The binder covers a patch of β-sheet on a DUF493 domain-containing protein from Bradymonadales, along with an adjoining loop and part of the N-terminal helix.

Target sequence: MTERSSLLDKLKAVHEFPGSYVFKVIGTNSPEFISRVVQAAVIVLGEPSEISISTRESSGGKHLSVTLTVEVHEAEAVLDIYELLRVVEGVRFLL

Starting minibinder, 88 residues: NNNLSDEEKLEYIKELIYIVAGHLFMKIFNKFMKKHGKDYKLSKKEIKDLTQIYISIKKQLQSGVIEILKDPKSSPDDAIDFLKLAQQ

Predicted complex (target, then binder):
Amino acid sequence: MTERSSLLDKLKAVHEFPGSYVFKVIGTNSPEFISRVVQAAVIVLGEPSEISISTRESSGGKHLSVTLTVEVHEAEAVLDIYELLRVVEGVRFLL
Amino acid sequence: NNNLSDEEKLEYIKELIYIVAGHLFMKIFNKFMKKHGKDYKLSKKEIKDLTQIYISIKKQLQSGVIEILKDPKSSPDDAIDFLKLAQQ
Repeated sequence: MTERSSLLDKLKAVHEFPGSYVFKVIGTNSPEFISRVVQAAVIVLGEPSEISISTRESSGGKHLSVTLTVEVHEAEAVLDIYELLRVVEGVRFLL
Repeated sequence: NNNLSDEEKLEYIKELIYIVAGHLFMKIFNKFMKKHGKDYKLSKKEIKDLTQIYISIKKQLQSGVIEILKDPKSSPDDAIDFLKLAQQ
């Protein structure tokens, strides 16, 4: 059993697919960061209409929380998006 | 409190990491338990998996704080702001 296969089994045990999945991503408060987070989802899903986004700034304004809600057909898409999000410049927290 | 010394803020940050990690973990744990019902008994595997989720959350918060504090353009207030944002 591969590590990816084990992670997929865990995702399927907790989430229904197809369905809605929510990522919480915190990083640098910049338009580039927001653009890169959205791009990660678009690359995997191919359809911007399956993506919704909301943001919240830290009180000091230096950090941004992006709530990325995606409509996914399979658990593999969640892992693919997660892998892309992990390498976005400026990401400091990803749940 | 913005009147805290840097030393006091750093001690608060250490405590805040545990508070925020616990809060985020409890959100995940409560969702998991809600899907299974009130009387569900966790397996050894499930306990292990949930523990790893907590550890992962805490490690990410610690790493994020460390990176902020290493940045000469940042201050302890920026780390506190980051942790409070993560809690929400």

All structures here are predicted, and every effect on binding comes from a calculation rather than a measurement. Each mutant is compared with the parent, the best design up to that point.

The first mutant changes binder Gln52 to Glu and Gln60 to Ser, both in helix 2. Gln52 has no stable partner, while Gln60 lies against target Phe93 and hydrogen bonds to the Leu94 backbone. Computed binding is essentially unchanged, and the parent stays. Glu52 forms a salt bridge with target Lys10, and Ser60 keeps the packing without the hydrogen bond, so gain and loss may cancel.

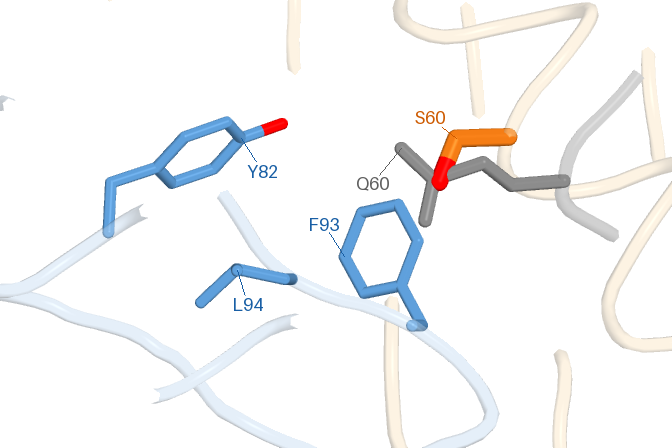
Gln60 to Ser near target Tyr82, Phe93 and Leu94, with the old side chain gray, the new one orange and target residues blue. Only one of the repeated predictions is pictured each time, with dashes for its possible hydrogen bonds; the discussion ignores those that don't recur across predictions.

Gly64 to Glu is paired with Phe82 to Gln. Gly64, in helix 2, grazes target Arg92; Phe82, in helix 3, rests against target Ile26, His63, Arg92 and Phe93. The mutant scores far below the parent and cannot be placed reliably on the target. Lost aromatic packing or crowding at position 64 could be responsible.

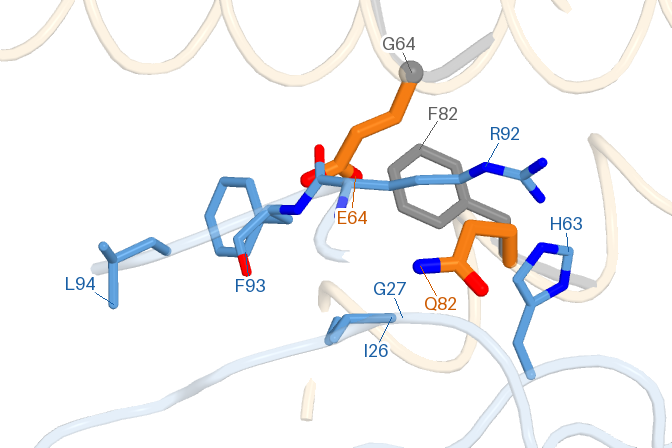
Phe82 to Gln and Gly64 to Glu, laid onto the parent's pose near target Ile26, His63, Arg92 and Phe93.

Leu24 to Glu, in helix 1, and Gln60 to His replace residues that both touch target Phe93. The modelled interaction gets much weaker. His60 preserves the glutamine's contacts, whereas Glu24 leaves Phe93 for target Leu95 and a salt bridge with target Lys24. A charge beside this hydrophobic patch is the likelier cause.

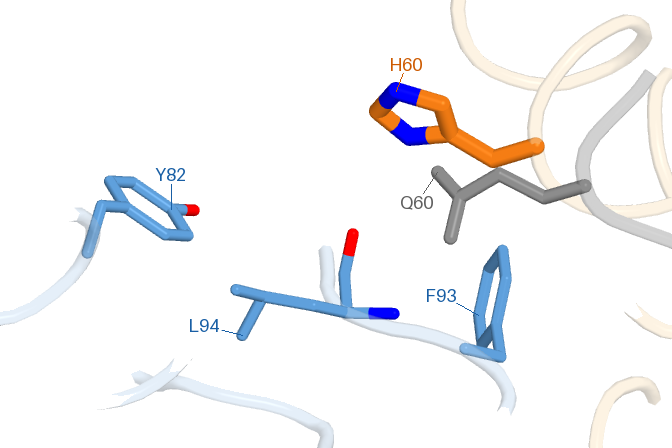
Gln60 to His near target Tyr82, Phe93 and Leu94.

Glu15 to Ser, in helix 1, and Tyr40 to Lys, in the following loop, alter residues with no lasting target contact. This mutant outperforms the parent in silico and replaces it. Neither new residue engages the target, so direct contacts do not explain the gain. Helix 1 may settle differently, since binder Leu24 now reaches target Leu95, and Ile28 and Lys31 meet target Val14.

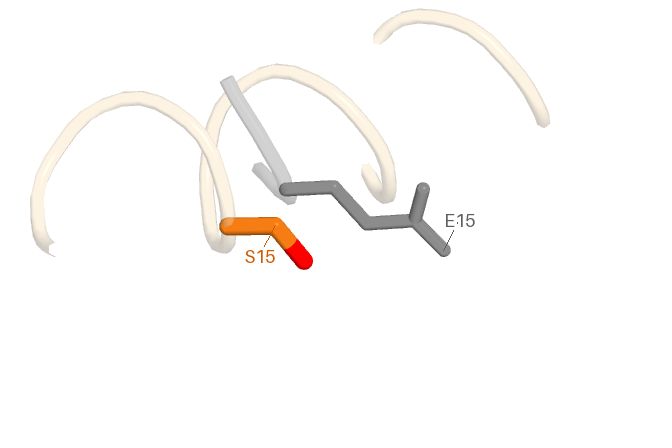
Glu15 to Ser, with no target residue close enough to draw.

His23 to Lys, in helix 1, and Ser75 to Thr, in a loop, also involve residues without a regular target partner. The mutant scores about level with the parent and is not kept. The new side chains likewise stay unengaged.

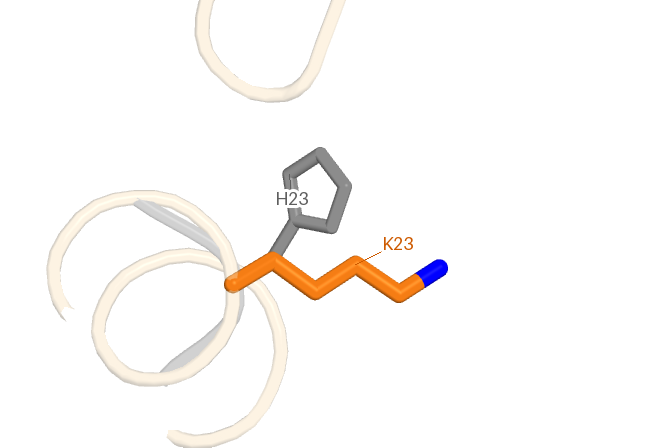
His23 to Lys, with no target residue near enough to show.

Leu61 to Glu comes with Asp78 to Glu. Leu61, in helix 2, touches target Phe93, and Asp78, in helix 3, forms a salt bridge with target Lys62. Computed binding goes down. These contacts persist, but the backbone of binder Lys73 loses its hydrogen bond to Lys62. Placing a carboxylate against the Phe93 ring is a plausible cost.

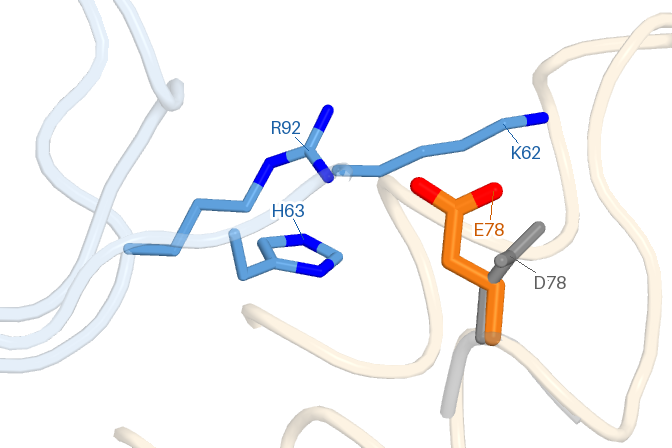
Asp78 to Glu near target Lys62, His63 and Arg92.

In helix 3, Asp81 to Phe accompanies Leu85 to Arg. Asp81 hydrogen bonds to the target Gly60 backbone, and Leu85 nestles among target Ile26, Arg56 through Ser58, and His63 through Ser65. The mutant is predicted to bind far worse, and no dependable complex emerges. Arginine probably fits the leucine's site poorly, although the change at 81 may contribute.

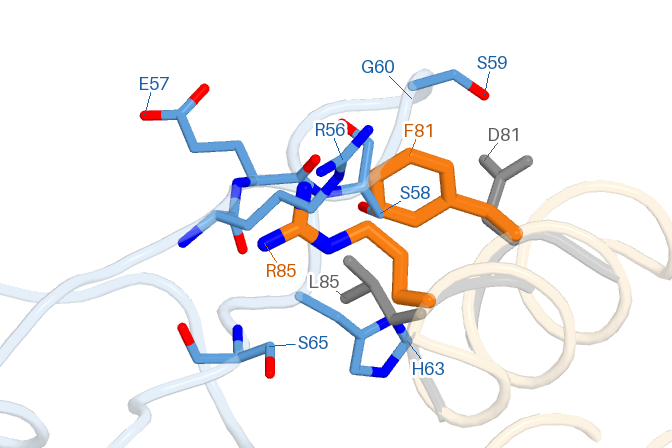
Leu85 to Arg and Asp81 to Phe, laid onto the parent's pose near target Arg56, Ser58, Gly60 and His63.

Lys31 to Ile and Lys35 to Pro both fall in helix 1. Lys31 contacts target Val14 and His15; Lys35 hydrogen bonds to the backbone of target Lys12 and His15 and pairs with Glu16. The modelled interaction weakens. Neither replacement holds on to the target, and binder Leu24, Ile28 and Phe32 lose packing. Missing polar contacts and helix distortion by proline may both matter.

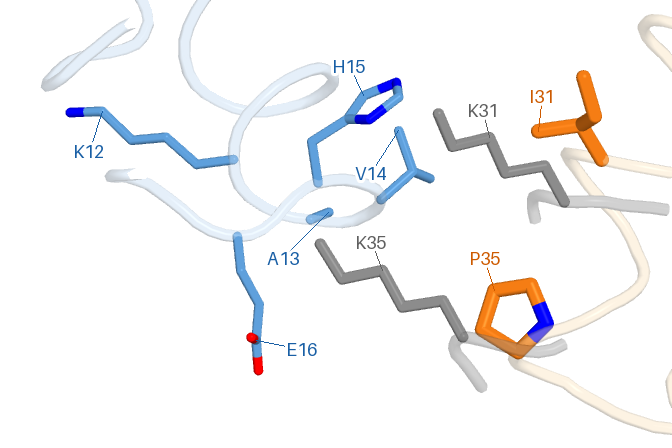
Lys35 to Pro and Lys31 to Ile beside target Lys12 through Glu16.

Asp78 to Glu returns, now with Gln88 to Ala. Asp78 pairs with target Lys62, while the terminal Gln88 touches target Arg56 and bonds through its backbone to target Lys24. Computed binding holds steady, and the parent remains. Glu78 keeps the salt bridge and Ala88 still touches Arg56. The backbone hydrogen bonds from binder positions 73 and 88 disappear, suggesting that neither is essential.

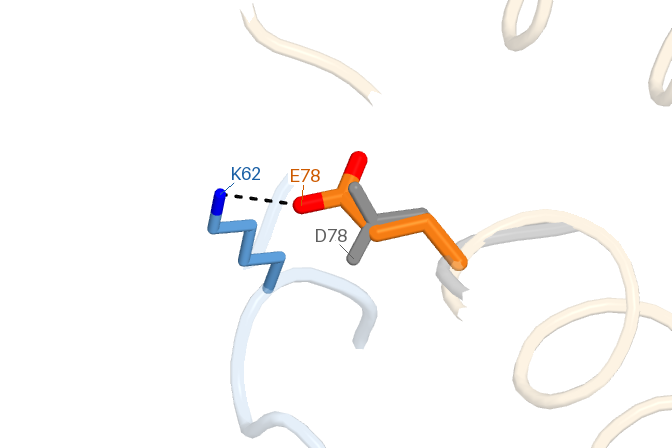
Asp78 to Glu beside target Lys62.

Gln52 to Glu and Gln60 to Ser are next applied to the current parent, in which Gln52 hydrogen bonds to target Lys10 and Gln60 contacts target Phe93 and Leu94. The mutant scores above the parent and takes its place. Glu52 forms a salt bridge with Lys10, Ser60 retains only the Phe93 contact, and binder Lys45 gains a salt bridge with target Asp9. The same pair was neutral earlier, so its benefit appears to depend on the Ser15 and Lys40 background.

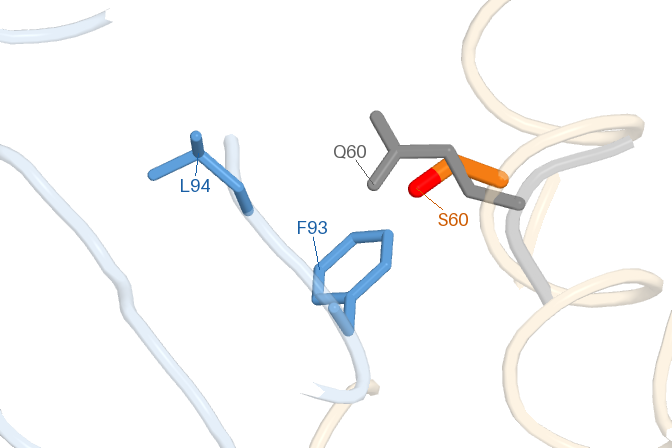
Gln60 to Ser beside target Phe93 and Leu94.

His36 to Asn is combined with Lys38 to Pro. His36, late in helix 1, hydrogen bonds to the target Ala13 backbone, and the loop residue Lys38 has no consistent partner. Predicted binding is about the same, and neither change is adopted. Asn36 only brushes Ala13 and Pro38 stays unengaged, so that hydrogen bond seems to add little.

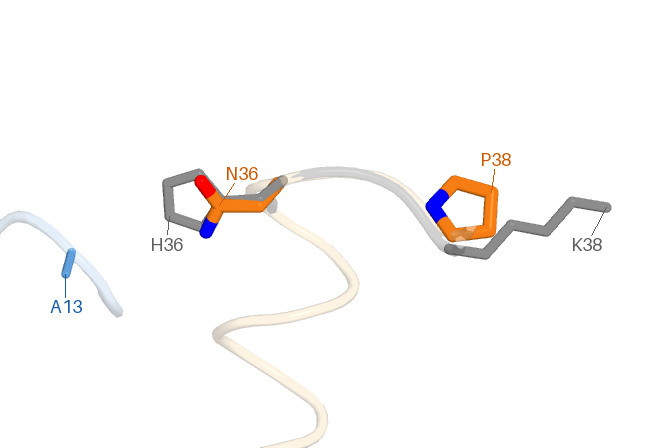
His36 to Asn and Lys38 to Pro, shown with target Ala13.

Lys31 to Trp and Lys35 to Trp replace the lysines lying along target Lys12 and Val14 through Glu16. Computed binding drops sharply. Both rings contact Val14 and His15, but position 35 trades its hydrogen bonds for one to the target Ala13 backbone. Binder Leu24, Ile28 and Phe32 again lose packing, perhaps because the bulky rings displace helix 1.

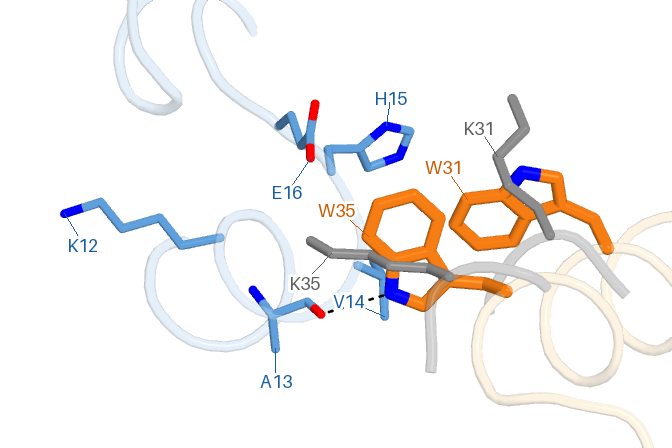
Lys35 to Trp and Lys31 to Trp beside target Lys12 through Glu16.

Asp49 to Met and Glu52 to Asp alter the helix 2 acids that pair with target Lys10. The mutant roughly matches the parent in silico and is set aside. Met49 lies against target Lys10 and Ala13, while Asp52 hardly reaches the lysine. Nonpolar packing may make up for the lost salt bridges.

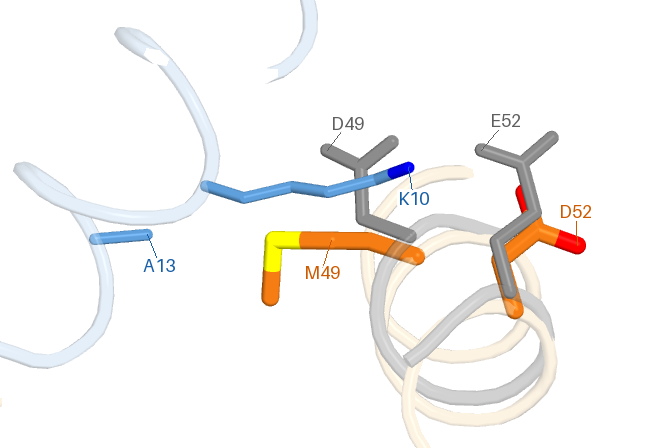
Asp49 to Met and Glu52 to Asp near target Lys10 and Ala13.

Phe32 to Tyr, at a helix 1 position touching target Ala13, is joined by Asp78 to Glu, opposite target Lys62. The mutant underperforms in silico. Tyr32 adds contact with target Val14 and Glu78 keeps its salt bridge, but binder Lys45 and Lys73 lose their bonds to target Asp9 and Lys62. Because Glu78 is tolerated alongside Ala88, suspicion falls on the tyrosine hydroxyl, though no mutant isolates it.

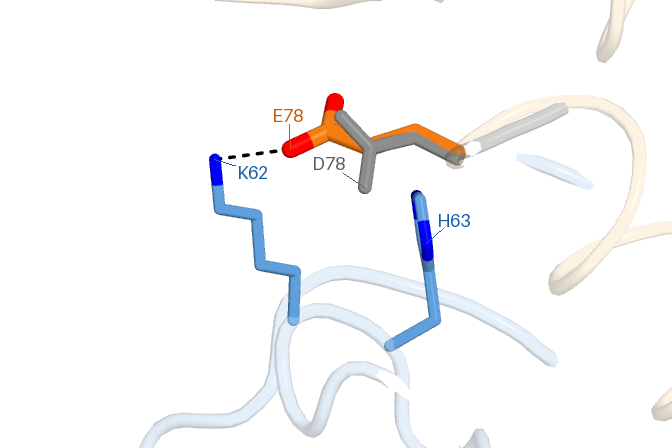
Asp78 to Glu near target Lys62 and His63.

Glu52 to His and Phe82 to Tyr change a partner of target Lys10 and the ring resting on target Ile26, Arg92 and Phe93. The mutant is predicted to bind worse. His52 lets go of Lys10, and binder Lys45 loses its bridge to target Asp9. Tyr82 stays on Ile26 and Phe93 and hydrogen bonds to the Arg92 backbone. Lost charge pairing or burial of the hydroxyl could outweigh that bond.

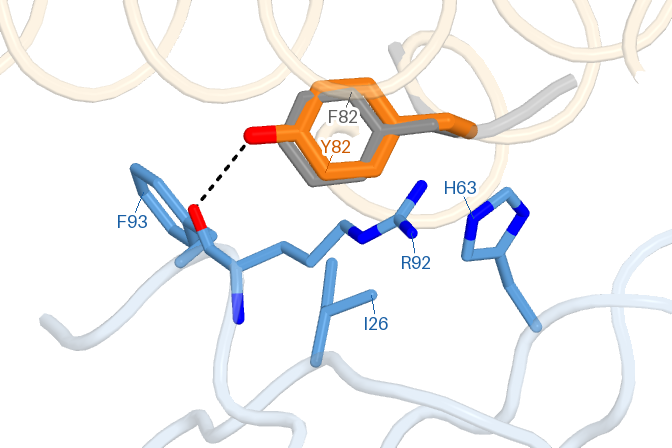
Phe82 to Tyr among target Ile26, His63, Arg92 and Phe93.

Ser60 to Ala and Asp78 to Leu affect contacts with target Phe93 and Lys62, respectively. The modelled interaction becomes far weaker. Both new residues still touch their partners, but Lys62 loses its salt bridge and its hydrogen bond to binder Lys73, and contacts with target Asp9 and Lys10 thin out. Since Glu78 can be tolerated, the missing negative charge is the likeliest explanation.

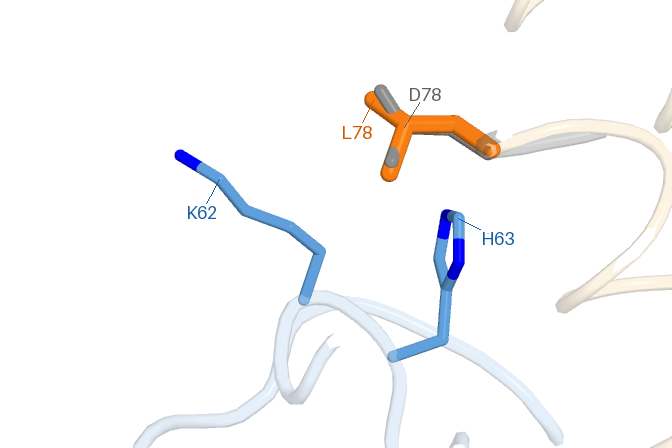
Asp78 to Leu near target Lys62 and His63.

The best design overall carries Glu15 to Ser, Tyr40 to Lys, Gln52 to Glu and Gln60 to Ser. It is predicted to bind better than the start, with a confidently modelled interface.

Final sequence: NNNLSDEEKLEYIKSLIYIVAGHLFMKIFNKFMKKHGKDKKLSKKEIKDLTEIYISIKKSLQSGVIEILKDPKSSPDDAIDFLKLAQQ

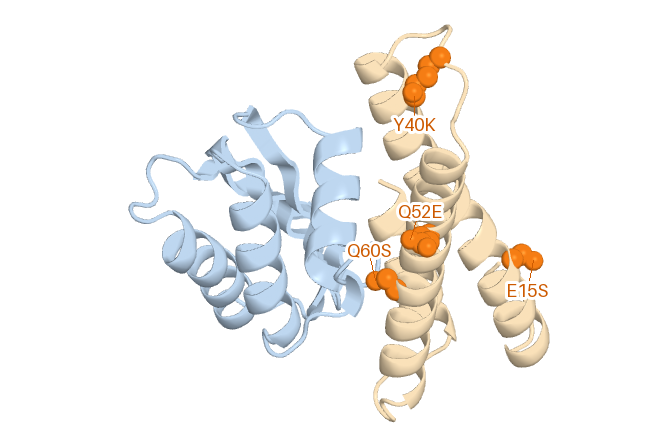
The final complex, with the target pale blue, the binder pale orange and the side chains that differ from the start as orange spheres.

Against this target, the predictions favor a hydrophobic center: binder Leu24, Ile57 and Leu61 over target Phe93 and Leu95, and binder Phe82 and Leu85 around target Ile26. At the rim they favor complementary charges, with an acid at binder position 78 for target Lys62, Glu52 and Asp49 for target Lys10, and Lys45 for target Asp9, although Met49 with Asp52 does about as well. Along the end of the target helix, they favor binder Ile28 and Phe32 for packing and flexible lysines at 31 and 35. Serine suffices at 60, and Ser15 with Lys40 appears to help indirectly.

Because the changes come in pairs, individual blame remains an inference. With that caution, the predictions argue against acids at binder positions 24 and 61, added polarity at 82, arginine at 85, leucine at 78, tyrosine at 32, and nonpolar, bulky or helix-breaking replacements for the lysines at 31 and 35.